A glutamate sits on a helix of acyl carrier protein, a negative charge among exposed leucine and valine side chains. This bacterial protein, from the Terrabacteria group, is the target, and the binder is an antibody Fv. All structures and binding effects here come from computation, not measurement.

Target sequence: MSLNNYENPELTELRKIVAFALDIDEELVTNEADFVEDLDLDSLMALEVMVTLEKKYQIKLEEQEIKQINCLSNIYELVKTKQGQNAKAS

Starting design: VH: QVQLQQSGAEVKKPGESLKISCEASGYIFTKGVIGWVRQMPGKGLEWMGIILPASGLTRYSPPFQGQVTITADRSITTAYLEWSSLKASDTAMYYCARIEPRDGAWLYDPWGQGTLVTVSS VL: DIQMTQSPDSLAVSLGERATINCESSQTLFDSDENVNLLAWYQQKPGQPPKLLISWASTRESGVPDRFSGSGSGTSFTLTISSLQAEDVAVYYCQQGLPVEATFGQGTRLEIK

In silico complex, binder last:
């Protein structure tokens, strides 16, 4: 039984999206798992994740930001930052 | 053994459409980008663009943007290069290559055997 | 937009002698995360597709003879053939290997003198 297992619903959804894009089990995509060291991610897989995120959240990601995709928490912060930018511009 | 098998040579007239193919085998198609490279007679290698296999995302070199269309069909592990209206200046050898990221580098290995496209009136 | 410039455009070298081909990029190709230079060399023999020869500026691909070596860093790179063989007649291309977009040098034609 997991008491107080509160994960932000946005983070839970992001985990599913990332796991699907990487073609791996959700449970392997922990918040701090290093995509390169722990999940064998390469720059192509990182770009596929970025394209999936752009479509899902209707945000624009720059290719140089691919180096910032190290773990789920980094992707989450990047998405939140981009969503904040869109909200301010509207 | 990774292989890229390209469709056969084409002889076309200006204004005709053409779609050439690059069938990949021996690896997981979504783990390798497909790139297209033009080589005009007696000239060097010109990067045309790439397609990311899972999403279908394309990137084109500026001279080729809007001039060709790169597509892929994951179900048959095949990439395509398409012209809606060929010009005599499209006469060239066209190579596809697999790009597999290795320690940060995007390296072209292997290459297809090439498809010679001749456009003449 | 990274420009790749090779020199010379053509080169004739006697059998058994050293051939040297240079490549300059308009910006650094050093990747600090991987601690490598993202520069590759390709060999294209007459009538054949290009073949990957050297990766990360200096690493020979499997099956590439020891007479081929790559060196350099940052923006300046060199391909050296220490003792030219008849089968080395080809056009050699450098390529910047950063993610996504590629740029090939214009090529260097190597012939037997």
């Amino acid at each position: 039984m997991s008491l107080n297992n509160y994960e932000n619903p946005e983070l839970t959804e992001l985990r599913k999206i990332v796991a699907f894009a990487l073609d791996i089990d959700e449970e392997l995509v922990t918040n701090e798992a290093d995509f390169v060291e722990d999940l064998d991610l390469d720059s192509l897989m990182a770009l596929e994740v970025m394209v999936t995120l752009e479509k899902k959240y209707q945000i624009k990601l720059e290719e140089q930001e691919i180096k910032q995709i190290n773990c789920l928490s980094n992707i989450y912060e990047l998405v939140k930052t981009k969503q904040g930018q869109n909200a301010k511009a509207s | 053994q990774v292989q890229l098998q390209q469709s056969g040579a084409e002889v076309k007239k200006p204004g005709e459409s053409l779609k050439i193919s690059c069938e990949a085998s021996g690896y997981i198609f979504t783990k390798g980008v497909i790139g297209w490279v033009r080589q005009m007679p007696g000239k060097g290698l010109e990067w045309m663009g790439i397609i990311l296999p899972a999403s279908g995302l394309t990137r084109y070199s500026p001279p080729f943007q809007g001039q060709v269309t790169i597509t892929a069909d994951r179900s048959i592990t095949t990439a395509y290069l398409e012209w809606s209206s060929l010009k005599a200046s499209d006469t060239a050898m066209y190579y596809c290559a697999r790009i597999e990221p290795r320690d940060g580098a995007w390296l072209y290995d292997p290459w297809g055997q090439g498809t010679l496209v001749t456009v003449s009136s | 937009d990274i420009q790749m410039t090779q020199s010379p455009d053509s080169l004739a070298v006697s059998l058994g002698e050293r051939a040297t081909i240079n490549c300059e990029s308009s910006q650094t190709l050093f990747d600090s995360d991987e601690n490598v230079n993202l520069l590759a060399w390709y060999q294209q023999k007459p009538g054949q597709p290009p073949k990957l020869l050297i990766s990360w500026a200096s690493t020979r691909e499997s099956g590439v003879p020891d007479r081929f070596s790559g060196s350099g860093s940052g923006t300046s790179f060199t391909l050296t053939i220490s003792s030219l063989q008849a089968e080395d007649v080809a056009v050699y291309y450098c390529q910047q290997g950063l993610p996504v977009e590629a740029t090939f040098g214009q090529g260097t034609r190597l012939e037997i003198k």

HC and LC mark the binder's heavy and light chains, each numbered sequentially. At the start, target Glu48 accepts hydrogen bonds from HC Ala54 and Ser55 in CDR-H2. HC Val33, Leu52, Leu57, Pro101 and Trp106 cover target Leu44, Leu47 and Val51, while LC Asp31 pairs with target Lys67. Each candidate is made from the best design so far, the parent.

## Candidate 1

Engineered into the parent, HC Thr30→Val and Leu52→Arg loosen predicted binding. HC Thr30 in CDR-H1 only grazes target Leu44, whereas HC Leu52 rests against target Leu44, Leu47 and Glu48. The variant has no reliable pose, but arginine may be too polar for the leucines despite the nearby acid.

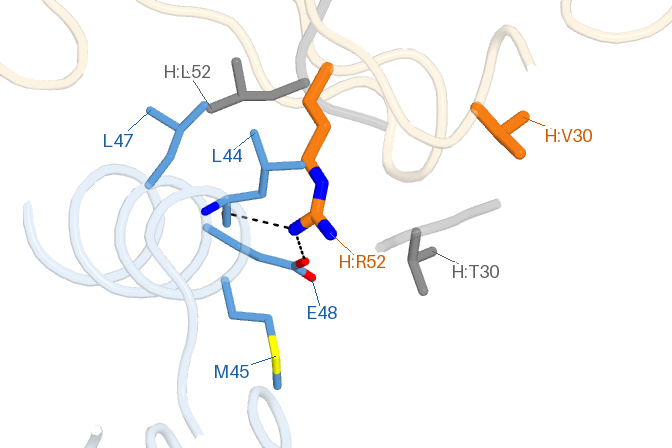
HC Leu52→Arg and Thr30→Val near target Leu44, Leu47 and Glu48, with old side chains gray, new ones orange and target residues blue. The close-ups each come from a single predicted structure, whose polar contacts are dashed; a bond that most other predictions lack is treated as absent in the text.

## Candidate 2

By the model's reckoning, the HC Gly32→Asp and Ser55→Ala variant is a far weaker binder than the parent. HC Ser55 bonds to target Glu48 through both backbone and hydroxyl, and HC Gly32 skims target Leu44. The new arrangement is uncertain; losing the hydroxyl or bringing an acid toward an acidic target could each be costly.

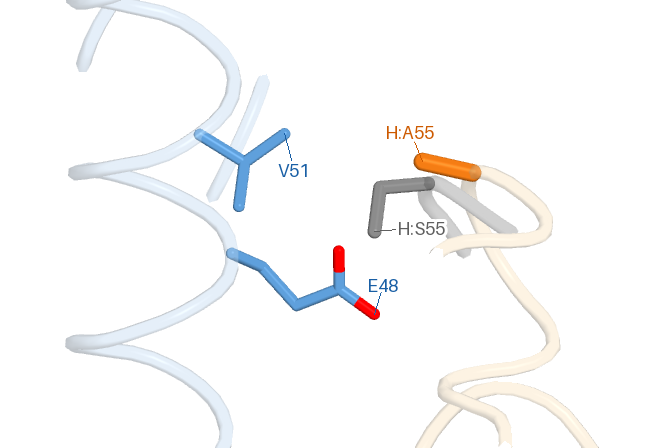
HC Ser55→Ala, overlaid on the parent's pose, with target Glu48 and Val51.

## Candidate 3

Per the model, HC Leu52→Phe with Ala54→Val probably lowers affinity. Both original residues lie against target Glu48, and both replacements are bulkier. Crowding in CDR-H2 is plausible, though no dependable structure confirms it.

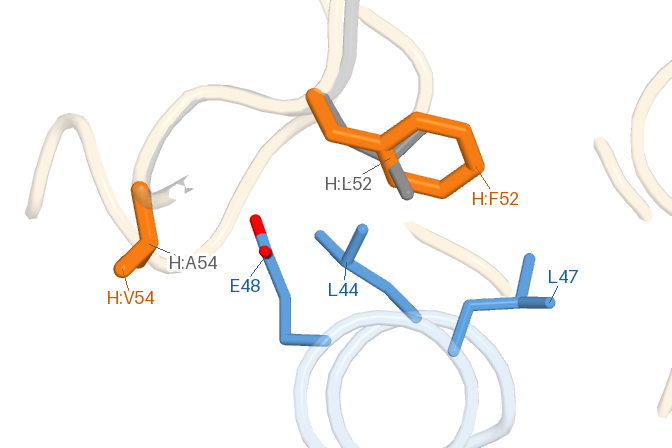
HC Leu52→Phe and Ala54→Val, overlaid on the parent's pose, with target Leu44, Leu47 and Glu48.

## Candidate 4

Assuming the binder acquires HC Ser55→Thr and Leu57→Asp, the complex is expected to be about as stable as before. The threonine touches target Glu48 and Val51 without serine's hydrogen bonds, and the aspartate meets target Val51 as leucine does. LC Pro99 gains target Ser43, while HC Leu52 loses target Glu48 and HC Trp106 loses target Leu47. The contacts do not explain why these losses cost so little. The parent stays.

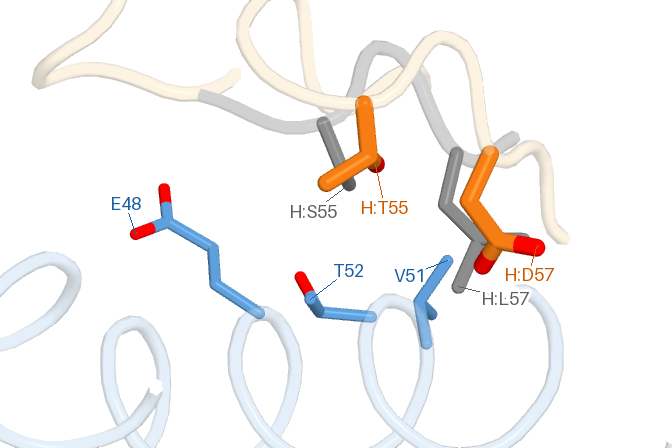
HC Ser55→Thr and Leu57→Asp with target Glu48, Val51 and Thr52.

## Candidate 5

The HC Leu52→Arg and Ser55→Gly variant's modelled binding falls far below the parent's. It cannot be placed with confidence. The pair removes a nonpolar contact with the target leucines and a hydroxyl bonded to target Glu48, and glycine may also slacken the loop.

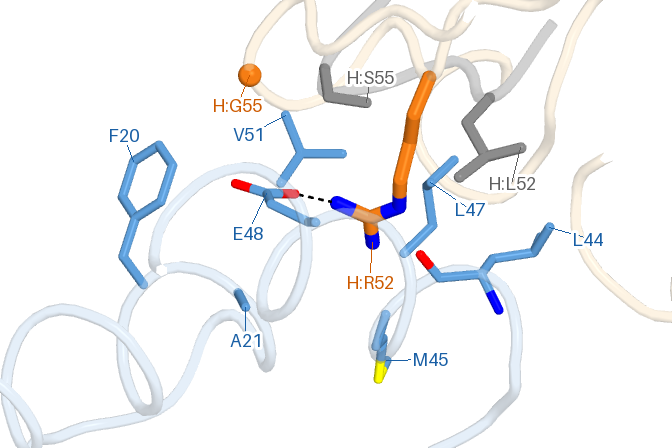
HC Leu52→Arg and Ser55→Gly with target Leu44, Leu47, Glu48 and Val51.

## Candidate 6

Built into the parent, HC Ala54→Lys and Pro101→Tyr greatly tighten predicted binding. The lysine keeps the backbone hydrogen bond to target Glu48 and reaches target Asp23, a loop residue whose charge should suit it. In CDR-H3, the tyrosine trades proline's contact with target Leu44 for Ser43. HC Leu52 gains target Val51, HC Leu57 gains target Thr52, and HC Val33 eases off target Leu44. The two effects cannot be separated, and both mutations carry forward in the new parent.

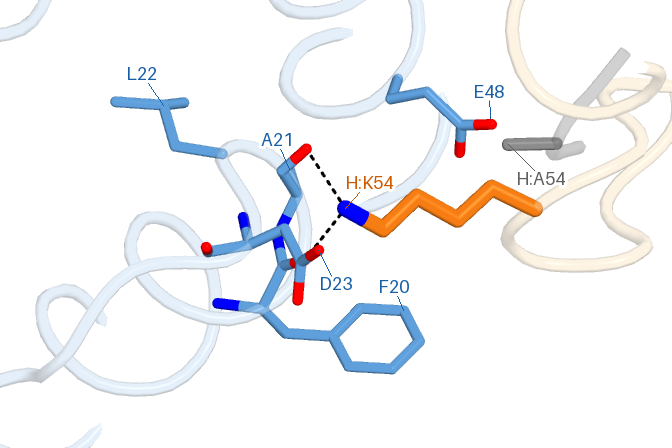
HC Ala54→Lys with target Phe20, Ala21, Asp23 and Glu48.

## Candidate 7

The model rates the HC Lys31→Val and Arg59→His variant a much weaker binder than the parent. HC Lys31 is peripheral, but HC Arg59 in CDR-H2 forms a salt bridge with target Glu54 and bonds to the backbone of target Leu61. No trustworthy pose emerges; histidine, shorter and mostly neutral, probably cannot stand in.

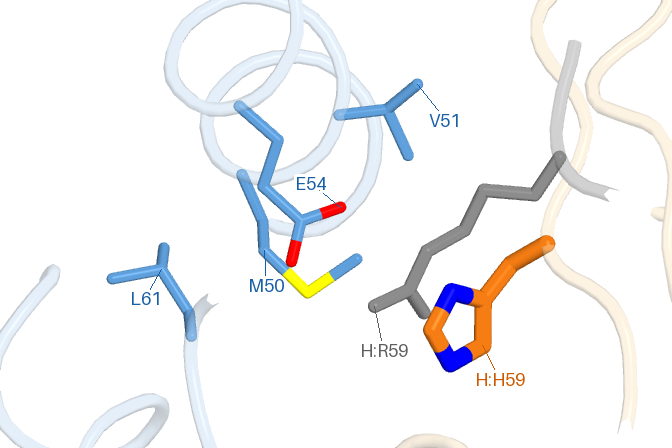
HC Arg59→His with target Met50, Glu54 and Leu61.

## Candidate 8

Per the model, HC Lys31→Arg with Lys54→Ala probably lowers affinity sharply. The arginine gains a salt bridge to target Asp42. The alanine, however, gives up target Asp23, and the backbone bonds from HC positions 54 and 55 to target Glu48 disappear. This suggests that the lysine helps seat CDR-H2, although the reversal is not tested alone.

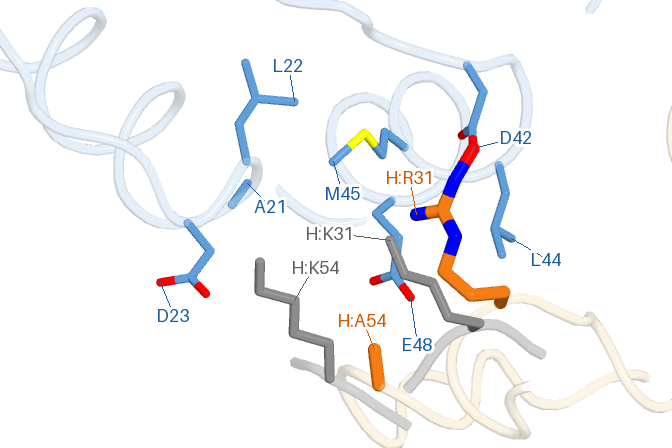
HC Lys54→Ala and Lys31→Arg with target Asp23, Asp42 and Glu48.

## Candidate 9

If the binder takes on HC Val33→Ser and Tyr101→Leu, the complex is predicted to be much less stable. The serine, like valine, only brushes target Leu44, and the leucine still meets target Ser43. LC Pro99 and Val100 gain target Ile66 and Met50, respectively, but HC Ser55 loses its backbone bond to target Glu48. The binder may be shifting at the expense of CDR-H2.

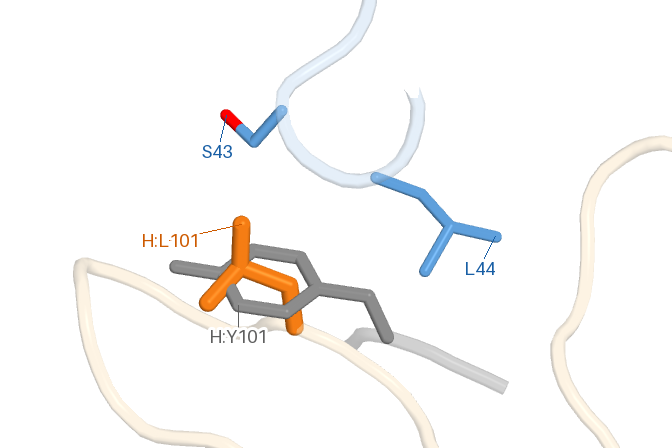
HC Tyr101→Leu with target Ser43 and Leu44.

## Candidate 10

With HC Val33→Phe and LC Asp31→Gln, computed binding badly underperforms the parent's. Glutamine lacks the charge that pairs LC Asp31, in CDR-L1, with target Lys67. Phenylalanine may also be too large where valine skirts target Leu44 and Leu47. The pose is too uncertain to decide between these explanations.

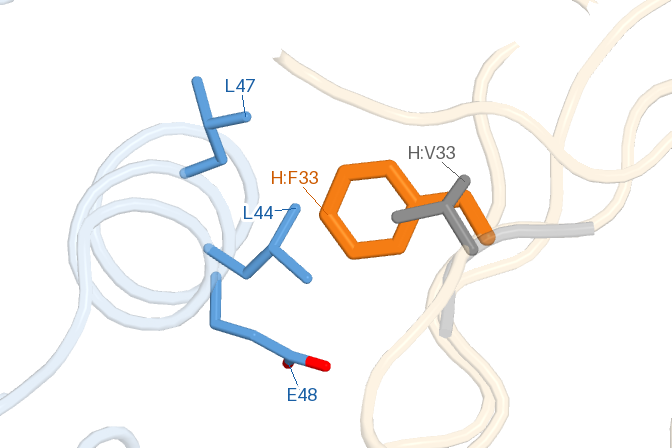
HC Val33→Phe with target Leu44, Leu47 and Glu48.

## Candidate 11

Introduced into the parent, HC Leu52→Arg and Ser55→Lys greatly loosen predicted binding. Positive charges might seem suited to target Glu48, yet no convincing complex results. Long side chains probably reproduce neither leucine's fit against target Leu47 and Val51 nor serine's close hydrogen bonding to the glutamate.

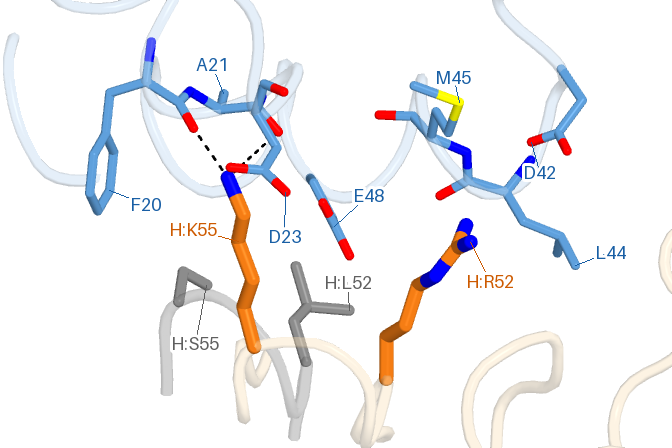
HC Leu52→Arg and Ser55→Lys with target Asp23, Asp42, Leu44 and Glu48.

## Candidate 12

By the model's reckoning, the HC Ile50→Thr and Leu52→Asn variant binds far more weakly than the parent. HC Ile50 lies at the fringe of target Leu47, which HC Leu52 contacts directly. The new contacts are unresolved, but smaller polar residues in CDR-H2 would likely cover this greasy patch poorly.

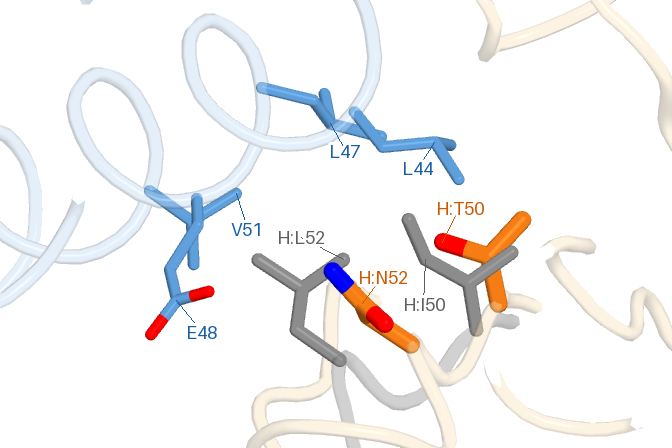
HC Leu52→Asn and Ile50→Thr with target Leu47, Glu48 and Val51.

## Candidate 13

According to the model, HC Gly32→Ser with Leu52→Arg probably cuts affinity steeply. HC Gly32 has little contact with target Leu44, and the variant's placement is unclear. Every candidate with this arginine fares worse, whatever its partner mutation, which points toward the lost leucine packing without isolating it.

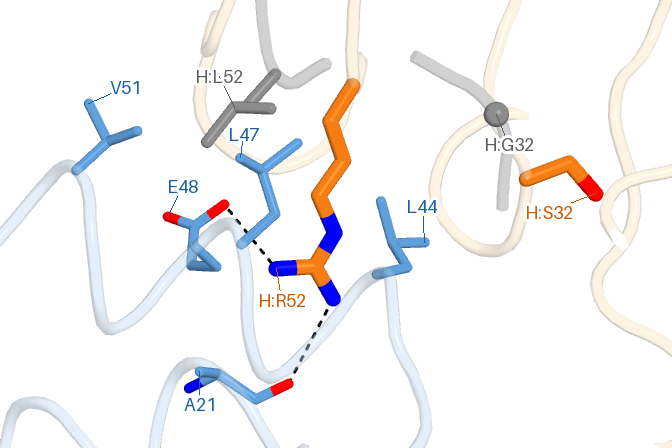
HC Leu52→Arg and Gly32→Ser with target Leu44, Leu47, Glu48 and Val51.

## Candidate 14

Assuming the binder acquires HC Thr58→Lys and Tyr101→His, the modelled complex becomes far less stable. In CDR-H2, threonine's backbone bond to target Lys55 is lost, and the lysine merely grazes target Val51, perhaps repelled by the like charge. The histidine bonds to target Ser43, and both it and HC Trp106 gain target Leu44, apparently without compensating.

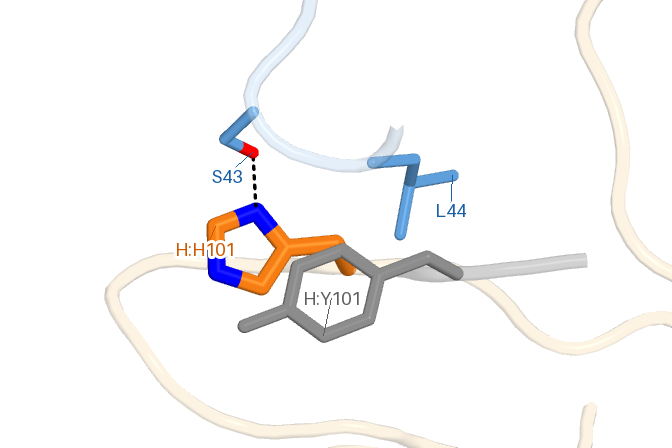
HC Tyr101→His with target Ser43 and Leu44.

## Candidate 15

The HC Thr30→Trp and Leu52→Asn variant's predicted binding trails the parent's by a wide margin. Tryptophan adds bulk at a marginal contact with target Leu44, while asparagine puts an amide where leucine meets target Leu47 and Val51. Without a credible pose, a polarity mismatch remains an inference.

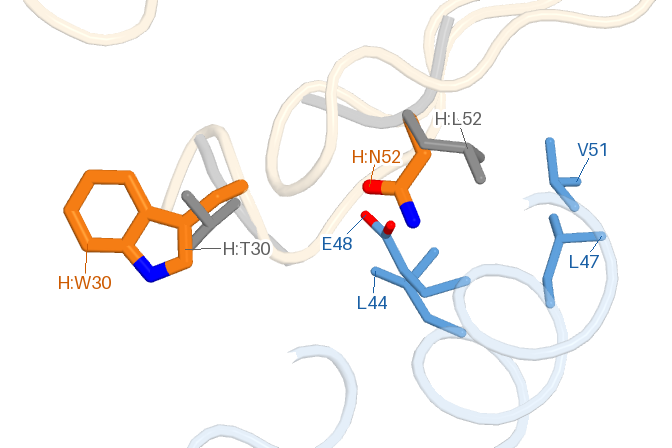
HC Leu52→Asn and Thr30→Trp, overlaid on the parent's pose, with target Leu44, Leu47 and Val51.

## Candidate 16

Engineered into the parent, HC Thr58→Ser and LC Val100→Ile tighten predicted binding. The serine preserves the backbone bond to target Lys55. In CDR-L3, the isoleucine keeps target Leu47 and adds packing and a backbone hydrogen bond with target Glu63, to which HC Trp106 now bonds as well. Engaging this glutamate may explain the gain, though neither mutation is tested alone. Both carry forward in the new parent.

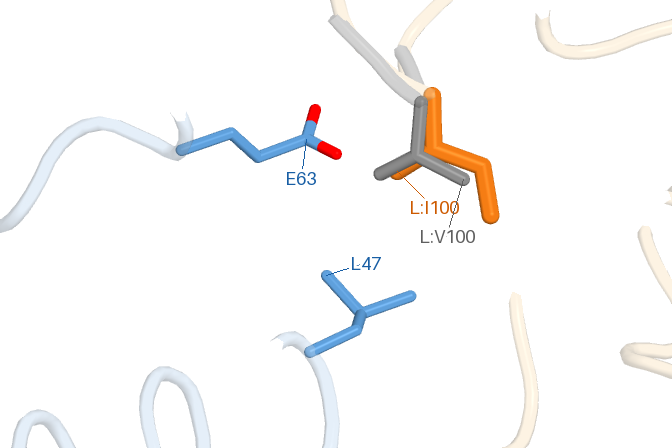
LC Val100→Ile with target Leu47 and Glu63.

## Candidate 17

The model rates the HC Tyr101→His and Trp106→Arg variant a weaker binder than the parent. In this parent, HC Tyr101 touches target Ser43 and bonds to target Lys67. Histidine bonds to target Ser43 and touches Leu44, but misses the lysine. Arginine keeps target Leu47 but lacks tryptophan's contact with target Ser43 and bond to Glu63. LC Ile100 gains target Met50, which seems not to offset these CDR-H3 losses.

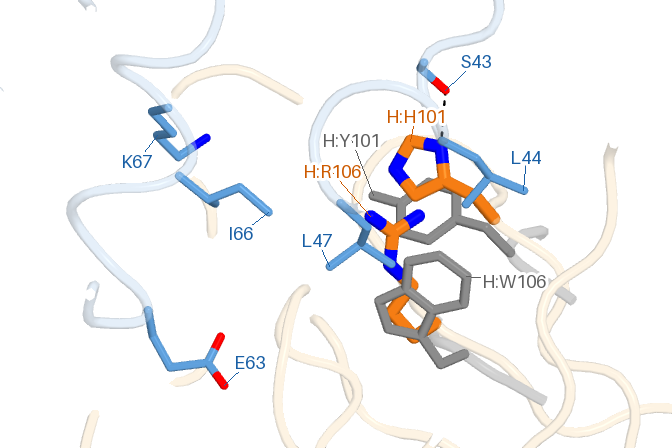
HC Trp106→Arg and Tyr101→His with target Ser43, Leu47, Glu63 and Lys67.

## The resulting design

Candidate 16 is the best overall, carrying HC Ala54→Lys, Thr58→Ser and Pro101→Tyr with LC Val100→Ile. It is predicted to bind far better than the start, and its interface is modelled with moderate confidence.

Final sequence: VH: QVQLQQSGAEVKKPGESLKISCEASGYIFTKGVIGWVRQMPGKGLEWMGIILPKSGLSRYSPPFQGQVTITADRSITTAYLEWSSLKASDTAMYYCARIEYRDGAWLYDPWGQGTLVTVSS VL: DIQMTQSPDSLAVSLGERATINCESSQTLFDSDENVNLLAWYQQKPGQPPKLLISWASTRESGVPDRFSGSGSGTSFTLTISSLQAEDVAVYYCQQGLPIEATFGQGTRLEIK

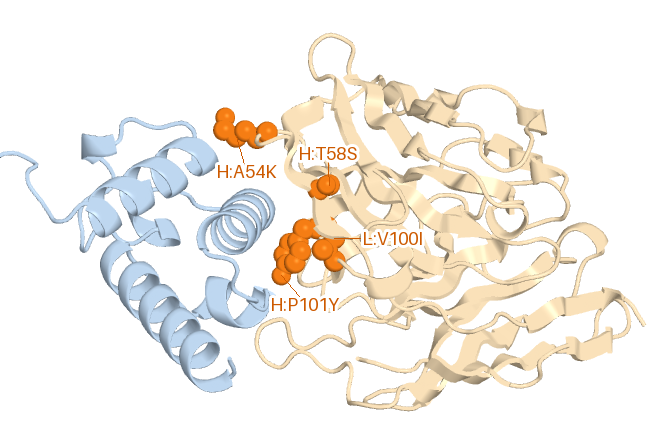
The whole final complex, with the target pale blue, the binder pale orange and side chains that differ from the start as orange spheres.

## What this target wants

The predictions favor a nonpolar center over target Leu47 and Val51, supplied by HC Leu52, Leu57 and Trp106 and LC Ile100. Around it they favor long, positive side chains in particular places: HC Lys54 forms a salt bridge with target Asp23 while lying against Phe20 and Ala21, and HC Arg59 pairs with target Glu54. Small hydroxyl residues suit HC positions 55 and 58, where the backbone bonds to target Glu48 and Lys55, although HC Thr55 alongside Asp57 is tolerated without the glutamate bonds. Large aromatics able to hydrogen-bond suit HC positions 101 and 106, reaching target Lys67 and Glu63.

The predictions disfavor charged, polar or bulkier residues at HC position 52, lysine at HC 55 or 58, removal of the HC 55 hydroxyl, and shorter side chains at HC 54, 59 or 101. Positive charge appears to help only where it fits the existing packing and hydrogen bonds. Because every candidate changes two residues, each single-position preference remains an inference.